Student: The target is the Mu-like prophage protein gp16 from Bacillota, or possibly one domain of it: MKISYDQIKKIFALAREAGLDNEVLHELVTAVTGSESIKALTKRQGIRVIDRLNQILGHTTTADRATGKQVWQINKLAEELGWKDNPRRLRGFLENRQGVSHPRYLKFSQASDVIEALKAMKKRMQREAAGSGKTP

The starting binder is an antibody Fv, with a heavy chain (HC) and a light chain (LC): VH: EVQLVESGAEVKKPGSSVKVSCKASGYTIRTTAMHWVRQAPGQGLEWMGGILPILDITYYAQKFQGRVTITADESTSTAYMELSSLRSEDTAVYYCARRVSSDNIESGVWGQGTTVTVSS VL: QSALTQPASVSGSLGQSVTISCTGTSSYDIRNGRVSWYQQHPGKAPNLMIYESNRASGVSNRFSGSKSGNTASLTISGLQAEDEADYYCSSSVSIRLWVFGGGTKLTVL

Predicted starting complex, target first:
């Protein structure tokens, strides 16, 4: 499983974005993989180098960041709570609870916590609509 | 603009230590290797070692292994070189230097040099 | 004993061209290394002139660098009085090592 041309191009592009020159990039590759040659890497080693470069850049991996499904769920739950026409409501909720301004900036665990909080709010709203009749 | 400014000249006795500082401005030292090079009077340039803060890696020329310690403080953008067990042959100008990068035409910048005189 | 060999001195007349060589030794082969050239006037820090074949910012196009096999060359055309200085080649393949030539004193006649 040899490193692909696309992985090699990605590694150099990310290194350039991070401001790493070639000698720094080679030290990073050696530190991550034990190999001094980028062209001699395996496909798996290439993934590890790319992940390390993304960490340096402040990019999150799929495992670290909220998934597209989680972001969709947050936006959907906010819409079901009636917040669609008041985008500052969701923003304020996220800022107060997680310190971020948008669902895309949540980590996976933060997004999970936000989803559970919004579900609890929706469940309370649905109980009130279904029969208790109390308005806050 | 990128600048490297070194600490002032030092006069030392044999057997003592010297610590030279190198303050960087105009860039972050975290992602760039910083090197130390010395030049004895009338002599050529001699690499002593380098540091890459982002990976916490320090390398020393074999000649200086065990006598030189290179460190960096990212919060103050300052690199340090400490040379111990000084001898008269350690009398030299000590430079910090950033090696050239193809991505930055100003990357090959040197400090002004720090004169260290070791005399008995 | 420098890892790179340079002539101790070269000279040339105003307006002429000179070439300063930098050859790897048994201790350092420059074929896979990045070669740089530095100019140093008396009492000053070294100043980057050339890295590989590229000129540093503000360096005259009279300066050019090349590498063939285990030898790098700095060529200075149209010699001027201010070109009189010491010139050092250097090479590296990684952060782990930076080697210098012994330096060449250029005299402009």
């Amino acid at each position: 499983m040899k490193i692909s041309y696309d992985q090699i191009k990605k590694i150099f592009a990310l290194a350039r974005e991070a401001g790493l020159d070639n000698e720094v990039l080679h030290e990073l590759v050696t530190a991550v993989t034990g190999s001094e040659s980028i062209k001699a890497l395996t496909k798996r080693q290439g993934i590890r180098v790319i992940d390390r470069l993304n960490q340096i850049l402040g990019h999150t991996t799929t495992a670290d960041r909220a998934t597209g499904k989680q972001v969709w769920q947050i936006n959907k739950l906010a819409e079901e709570l009636g917040w669609k026409d008041n985008p500052r409501r969701l923003r304020g909720f996220l800022e107060n609870r997680q310190g971020v301004s948008h669902p895309r900036y949540l980590k996976f665990s933060q997004a999970s916590d936000v989803i559970e909080a919004l579900k609890a709010m929706k469940k309370r709203m649905q109980r009130e609509a279904a029969g208790s009749g109390k308005t806050p | 603009e990128v600048q490297l400014v070194e600490s002032g000249a030092e006069v030392k006795k044999p057997g003592s230590s010297v610590k030279v500082s190198c303050k960087a401005s105009g860039y972050t030292i975290r992602t760039t290797a910083m090197h130390w090079v010395r030049q004895a009077p009338g002599q050529g340039l001699e690499w002593m070692g380098g540091i890459l803060p982002i990976l916490d890696i320090t390398y020393y020329a074999q000649k200086f292994q065990g006598r030189v310690t290179i460190t960096a403080d990212e919060s103050t953008s300052t690199a340090y070189m400490e040379l111990s067990s000084l001898r008269s042959e350690d009398t030299a100008v000590y430079y910090c230097a950033r090696r050239v990068s193809s991505d930055n035409i100003e990357s090959g910048v040197w400090g002004q040099g720090t004169t260290v005189t070791v005399s008995s | 004993q420098s890892a790179l060999t340079q002539p101790a001195s070269v000279s040339g007349s105003l307006g002429q061209s000179v070439t300063i060589s930098c050859t790897g030794t048994s201790s350092y082969d420059i074929r896979n290394g990045r070669v740089s050239w530095y100019q140093q006037h008396p009492g000053k820090a070294p100043n980057l002139m050339i890295y590989e074949s590229n000129r540093a910012s503000g360096v005259s196009n009279r300066f050019s660098g090349s590498k063939s096999g285990n030898t790098a060359s700095l060529t200075i055309s149209g010699l001027q009085a201010e070109d009189e200085a010491d010139y050092y080649c250097s090479s590296s393949v990684s952060i782990r090592l930076w080697v210098f030539g012994g330096g060449t004193k250029l005299t402009v006649l």

What is the site like?

Tutor: It is mostly helical. The target's Leu20, Val24, Leu28 and Ile56 offer nonpolar surface beside the acidic Asp21, Glu23, Glu27 and Glu36. Binder residues are marked HC or LC and numbered sequentially along each chain, with no antibody numbering scheme. All structures and effects on binding are computed, and none is measured.

Student: What does LC Ser92Ile do?

Tutor: The modelled interface is essentially unchanged. In this CDR-L3 position, serine and isoleucine both only graze the target's Glu23, so the added bulk seems to find little use. The starting design remains the reference, the best so far, against which each variant is compared.

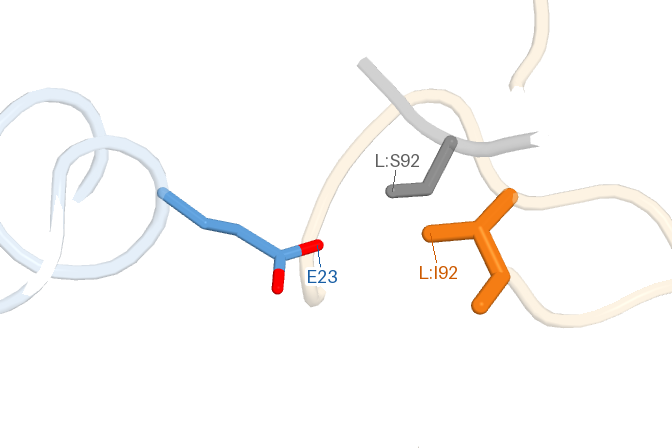
LC Ser92Ile beside the target's Glu23, with the old side chain gray, the new one orange and the target blue. These views use one predicted model apiece and draw its polar contacts as dashes; the discussion ignores those that don't recur across predictions.

Student: And HC Arg99Asp?

Tutor: That change is computed to be unfavorable. The CDR-H3 arginine forms a salt bridge with the target's Glu23, whereas aspartate puts a negative charge beside it. Repulsion probably outweighs the new hydrogen bonds from HC Asp103 to the target's Asn22 backbone and from LC Ser94 to its Glu27.

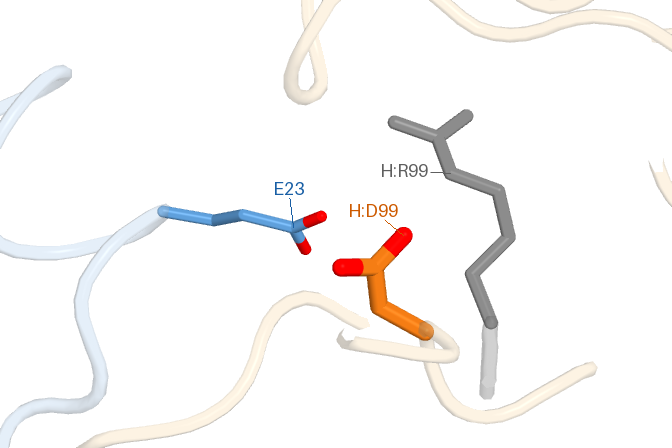
HC Arg99Asp near the target's Glu23, with the old binder laid onto the new pose.

Student: What about HC Arg99Asn?

Tutor: The modelled interface improves, and this variant becomes the reference. A hydrogen bond to the target's Glu23 replaces the salt bridge. A compact, neutral amide may satisfy that carboxylate without aspartate's repulsion or the cost of confining a long, charged arginine.

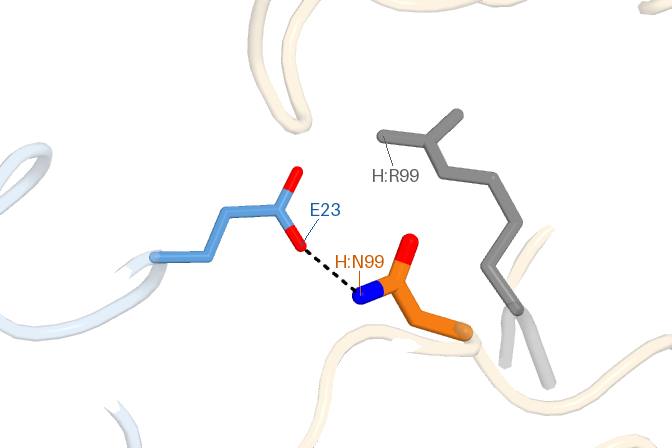
HC Arg99Asn near the target's Glu23, with the old binder laid onto the new pose.

Student: How does HC Tyr59Asn fare with LC Ile95Glu/Arg96Phe?

Tutor: The modelled interface deteriorates sharply. In the reference, HC Tyr59 in CDR-H2 hydrogen-bonds to the target's Glu27. From CDR-L3, LC Arg96 forms a salt bridge with that glutamate, and LC Ile95 rests against it and the target's Glu23. The variant cannot be placed reliably, so its contacts are unknown. Removing a positive charge and adding a negative one plausibly suits this acidic patch poorly, but no single change can be blamed.

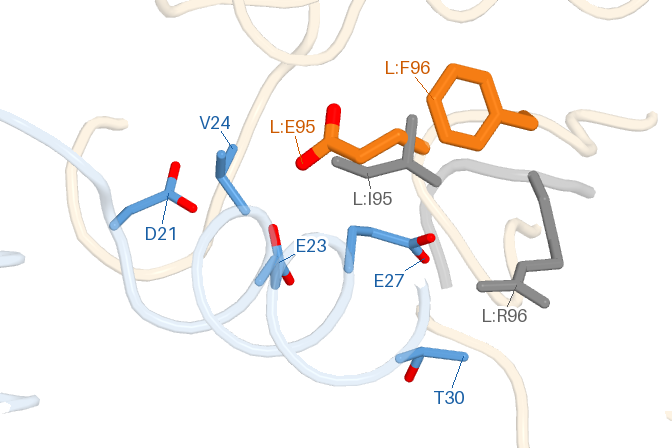
LC Ile95Glu/Arg96Phe with the target's Asp21, Glu23, Val24, Glu27 and Thr30.

Student: What happens with HC Ile54Val?

Tutor: It is computed to be favorable and joins the reference. Isoleucine in this CDR-H2 position touches the target's Leu20 and Ile56, while valine keeps only Ile56. The contacts alone do not explain the gain, though a smaller nonpolar side chain may fit more comfortably.

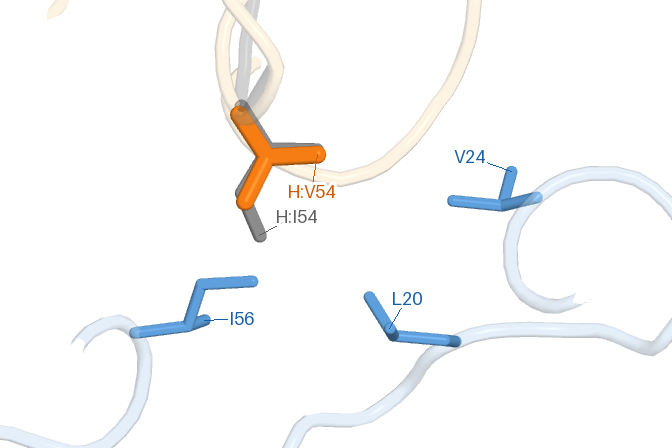
HC Ile54Val among the target's Leu20, Val24 and Ile56.

Student: And HC Ile57Ala with LC Ala56Pro/Ser94Asn?

Tutor: Together they improve the modelled interface, so all three are carried forward. HC Ile57 in CDR-H2 brushes the target's Ala31, and alanine has no lasting contact. LC position 56 in CDR-L2 has none before or after, and LC position 94 in CDR-L3 skims the target's Glu23 and Glu27 either way. Elsewhere, HC Tyr59 now leans on the target's Glu27, and LC Arg96 gains a salt bridge to its Glu36. The benefit may be indirect, and it cannot be assigned to one change.

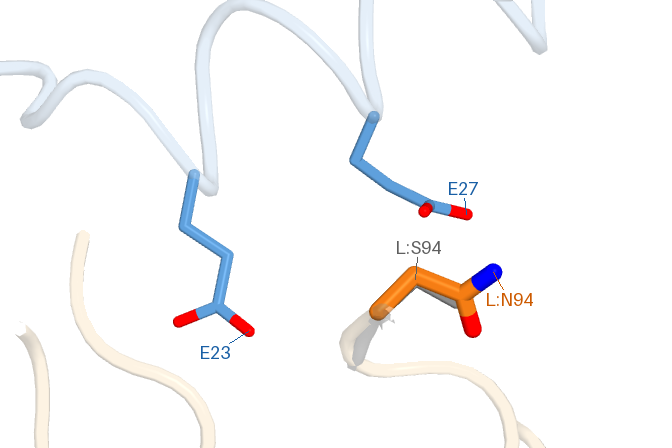
LC Ser94Asn near the target's Glu23 and Glu27, with the old binder laid onto the new pose.

Student: What comes of HC Thr31Asn/Leu55Trp with LC Ile95Lys?

Tutor: This set is computed to be strongly unfavorable. In the reference, HC Thr31 in CDR-H1 lies against the target's Leu20, HC Leu55 in CDR-H2 against its Glu27 and Leu28, and LC Ile95 against its Glu23 and Val24. No trustworthy arrangement emerges for the variant. Tryptophan may be too bulky, and lysine may replace isoleucine's packing poorly, but these effects are not separated.

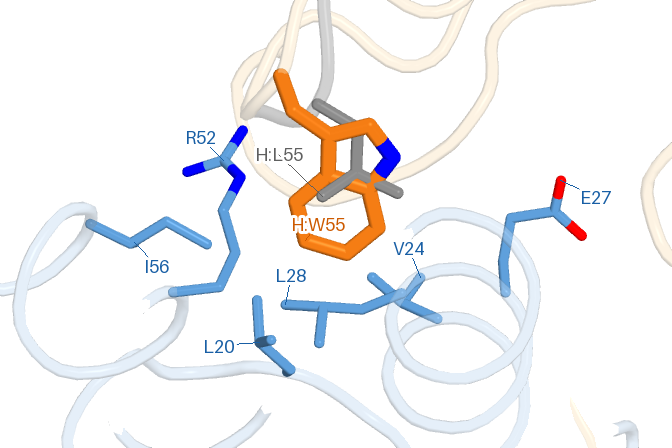
HC Leu55Trp laid onto the earlier pose, with target residues including Val24, Glu27, Leu28 and Arg52.

Student: How about HC Asp103Glu?

Tutor: The computed result is about level, so the reference keeps aspartate. That CDR-H3 residue sits near the like-charged Asp21 of the target. The longer glutamate rests on the target's Asp21 and Asn22 and hydrogen-bonds to the latter's backbone, while HC Ser101 also settles against that aspartate. The negative charge remains, which may limit what these contacts are worth.

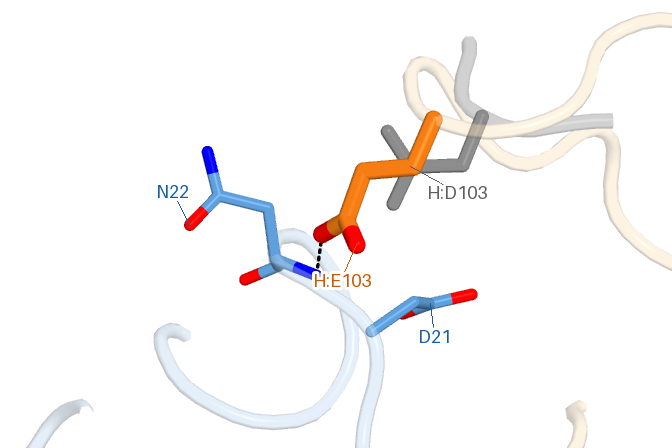
HC Asp103Glu beside the target's Asp21 and Asn22.

Student: And HC Asp103Gly/Asn104Asp with LC Asn94Ser?

Tutor: Here the modelled interface deteriorates. Glycine removes the charge near the target's Asp21 but makes no stable contact. HC position 104, also in CDR-H3, has none in either form, and the restored LC Ser94 grazes the target's Glu23 and Glu27 as asparagine does. The contacts leave the loss unexplained, although glycine could loosen the loop.

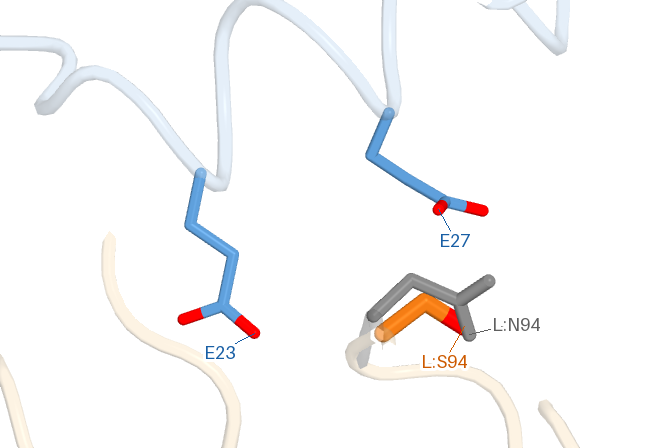
LC Asn94Ser beside the target's Glu23 and Glu27.

Student: What does HC Val54Glu do?

Tutor: It is computed to be highly unfavorable. Valine sits against the target's Ile56, and with glutamate the complex has no dependable predicted geometry. A carboxylate is probably costly to bury on this nonpolar patch, which accommodates both valine and isoleucine.

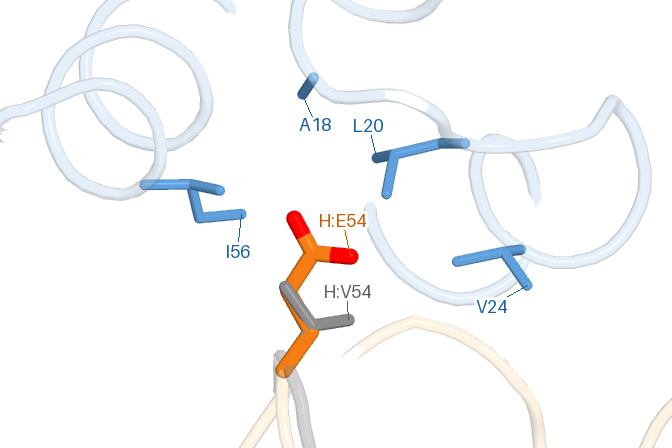
HC Val54Glu laid onto the earlier pose, with the target's Ala18, Leu20, Val24 and Ile56.

Student: What about HC Thr31Asn/Ser101Leu/Asn104Arg?

Tutor: The modelled interface deteriorates, and the reference stands. HC Asn31 keeps threonine's contact with the target's Leu20 and adds a hydrogen bond to its Ala18 backbone. In CDR-H3, HC Leu101 trades serine's hydrogen bond to the target's Asp21 for simple packing, and HC Arg104, like asparagine, finds no steady partner. HC Arg30 also loses its hydrogen bond to the target's Ile56 backbone. The lost polar contacts may outweigh the gain, though each change's share is unknown.

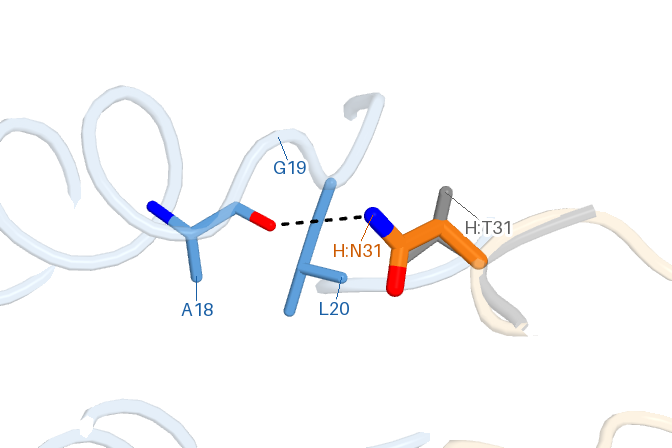
HC Thr31Asn with the target's Ala18, Gly19 and Leu20.

Student: How does HC Arg30Tyr fare?

Tutor: It is computed to be roughly neutral and is not kept. This CDR-H1 residue gives up its hydrogen bond to the target's Ile56 backbone and lays its ring on the target's His59 and Thr60. HC Glu74 gains packing and a hydrogen bond with that histidine. However, HC Tyr59 stops leaning on the target's Glu27, HC Asn99 loses its bond to the target's Glu23, and HC Ser101 merely touches the target's Asp21. Gains and losses appear to cancel.

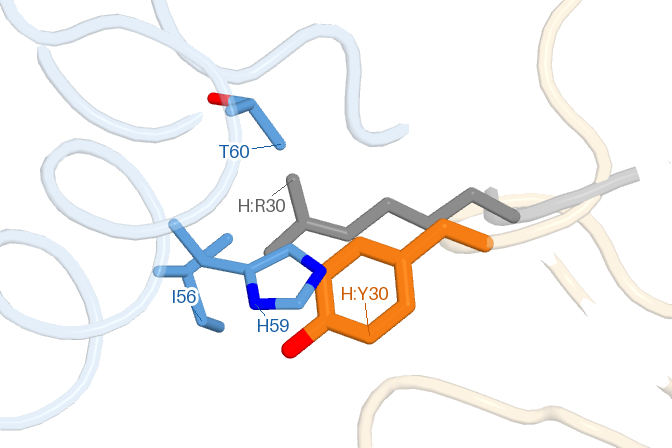
HC Arg30Tyr with the target's Ile56, His59 and Thr60.

Student: What is the effect of HC Leu55Val/Asp103Lys with LC Arg34Asn?

Tutor: This variant is computed to be unfavorable. HC Val55 keeps leucine's contact with the target's Leu28 but no longer reaches its Glu27. HC Lys103 replaces a like charge near the target's Asp21 with packing, and LC Asn34 in CDR-L1 loses arginine's salt bridge to the target's Glu23. Either loss could matter, and neither is isolated.

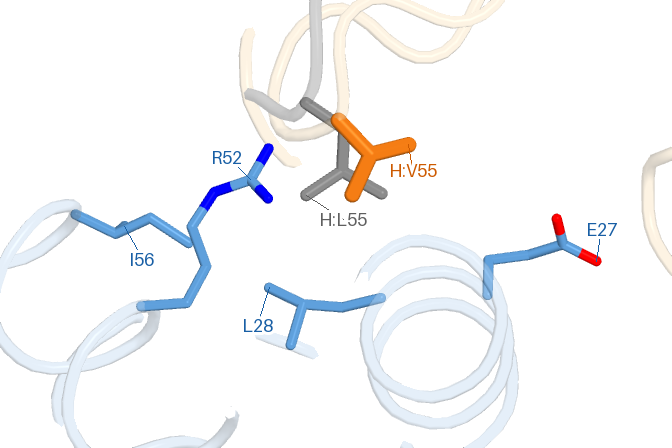
HC Leu55Val with the target's Glu27, Leu28, Arg52 and Ile56.

Student: And HC Arg30Phe?

Tutor: The modelled interface holds about steady, leaving arginine in the reference. Like tyrosine, phenylalanine exchanges the bond to the target's Ile56 backbone for contact with its His59 and Thr60, so that packing seems not to need the hydroxyl. HC Glu74 again engages the histidine, and HC Ser101 rests against the target's Asp21. Apparently offsetting this, HC Tyr59 loses both its packing and its hydrogen bond with the target's Glu27, and HC Asn99 its bond to the target's Glu23.

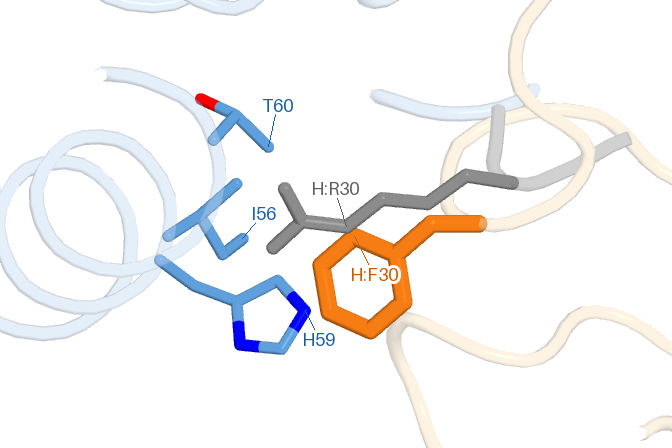
HC Arg30Phe with the target's Ile56, His59 and Thr60.

Student: Which design is best overall?

Tutor: The best carries HC Ile54Val/Ile57Ala/Arg99Asn and LC Ala56Pro/Ser94Asn. Its modelled interface improves greatly on the start and is predicted with confidence. Its sequence is: VH: EVQLVESGAEVKKPGSSVKVSCKASGYTIRTTAMHWVRQAPGQGLEWMGGILPVLDATYYAQKFQGRVTITADESTSTAYMELSSLRSEDTAVYYCARNVSSDNIESGVWGQGTTVTVSS VL: QSALTQPASVSGSLGQSVTISCTGTSSYDIRNGRVSWYQQHPGKAPNLMIYESNRPSGVSNRFSGSKSGNTASLTISGLQAEDEADYYCSSSVNIRLWVFGGGTKLTVL

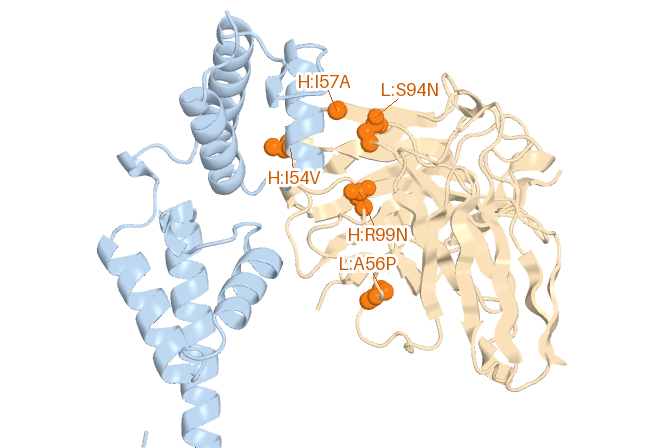
The whole final complex, with the target pale blue, the binder pale orange and side chains that differ from the start as orange spheres.

Student: What does this target want from a binder?

Tutor: The predictions favor modestly sized side chains on the nonpolar surface: HC Thr31, Leu52, Val54 and Leu55 against the target's Leu20, Val24, Ile56 and Leu28 respectively, with LC Ile95 also on its Val24. For the acidic residues, they favor neutral hydrogen-bond donors, HC Ser101, Asn99 and Tyr59, facing the target's Asp21, Glu23 and Glu27. Positive charge comes from LC Arg34 at the target's Glu23 and LC Arg96 at its Glu27 and Glu36. The predictions disfavor acidic side chains at HC positions 54 and 99 and, less certainly, combined changes that disturb HC Leu55, LC Ile95 or those polar partners.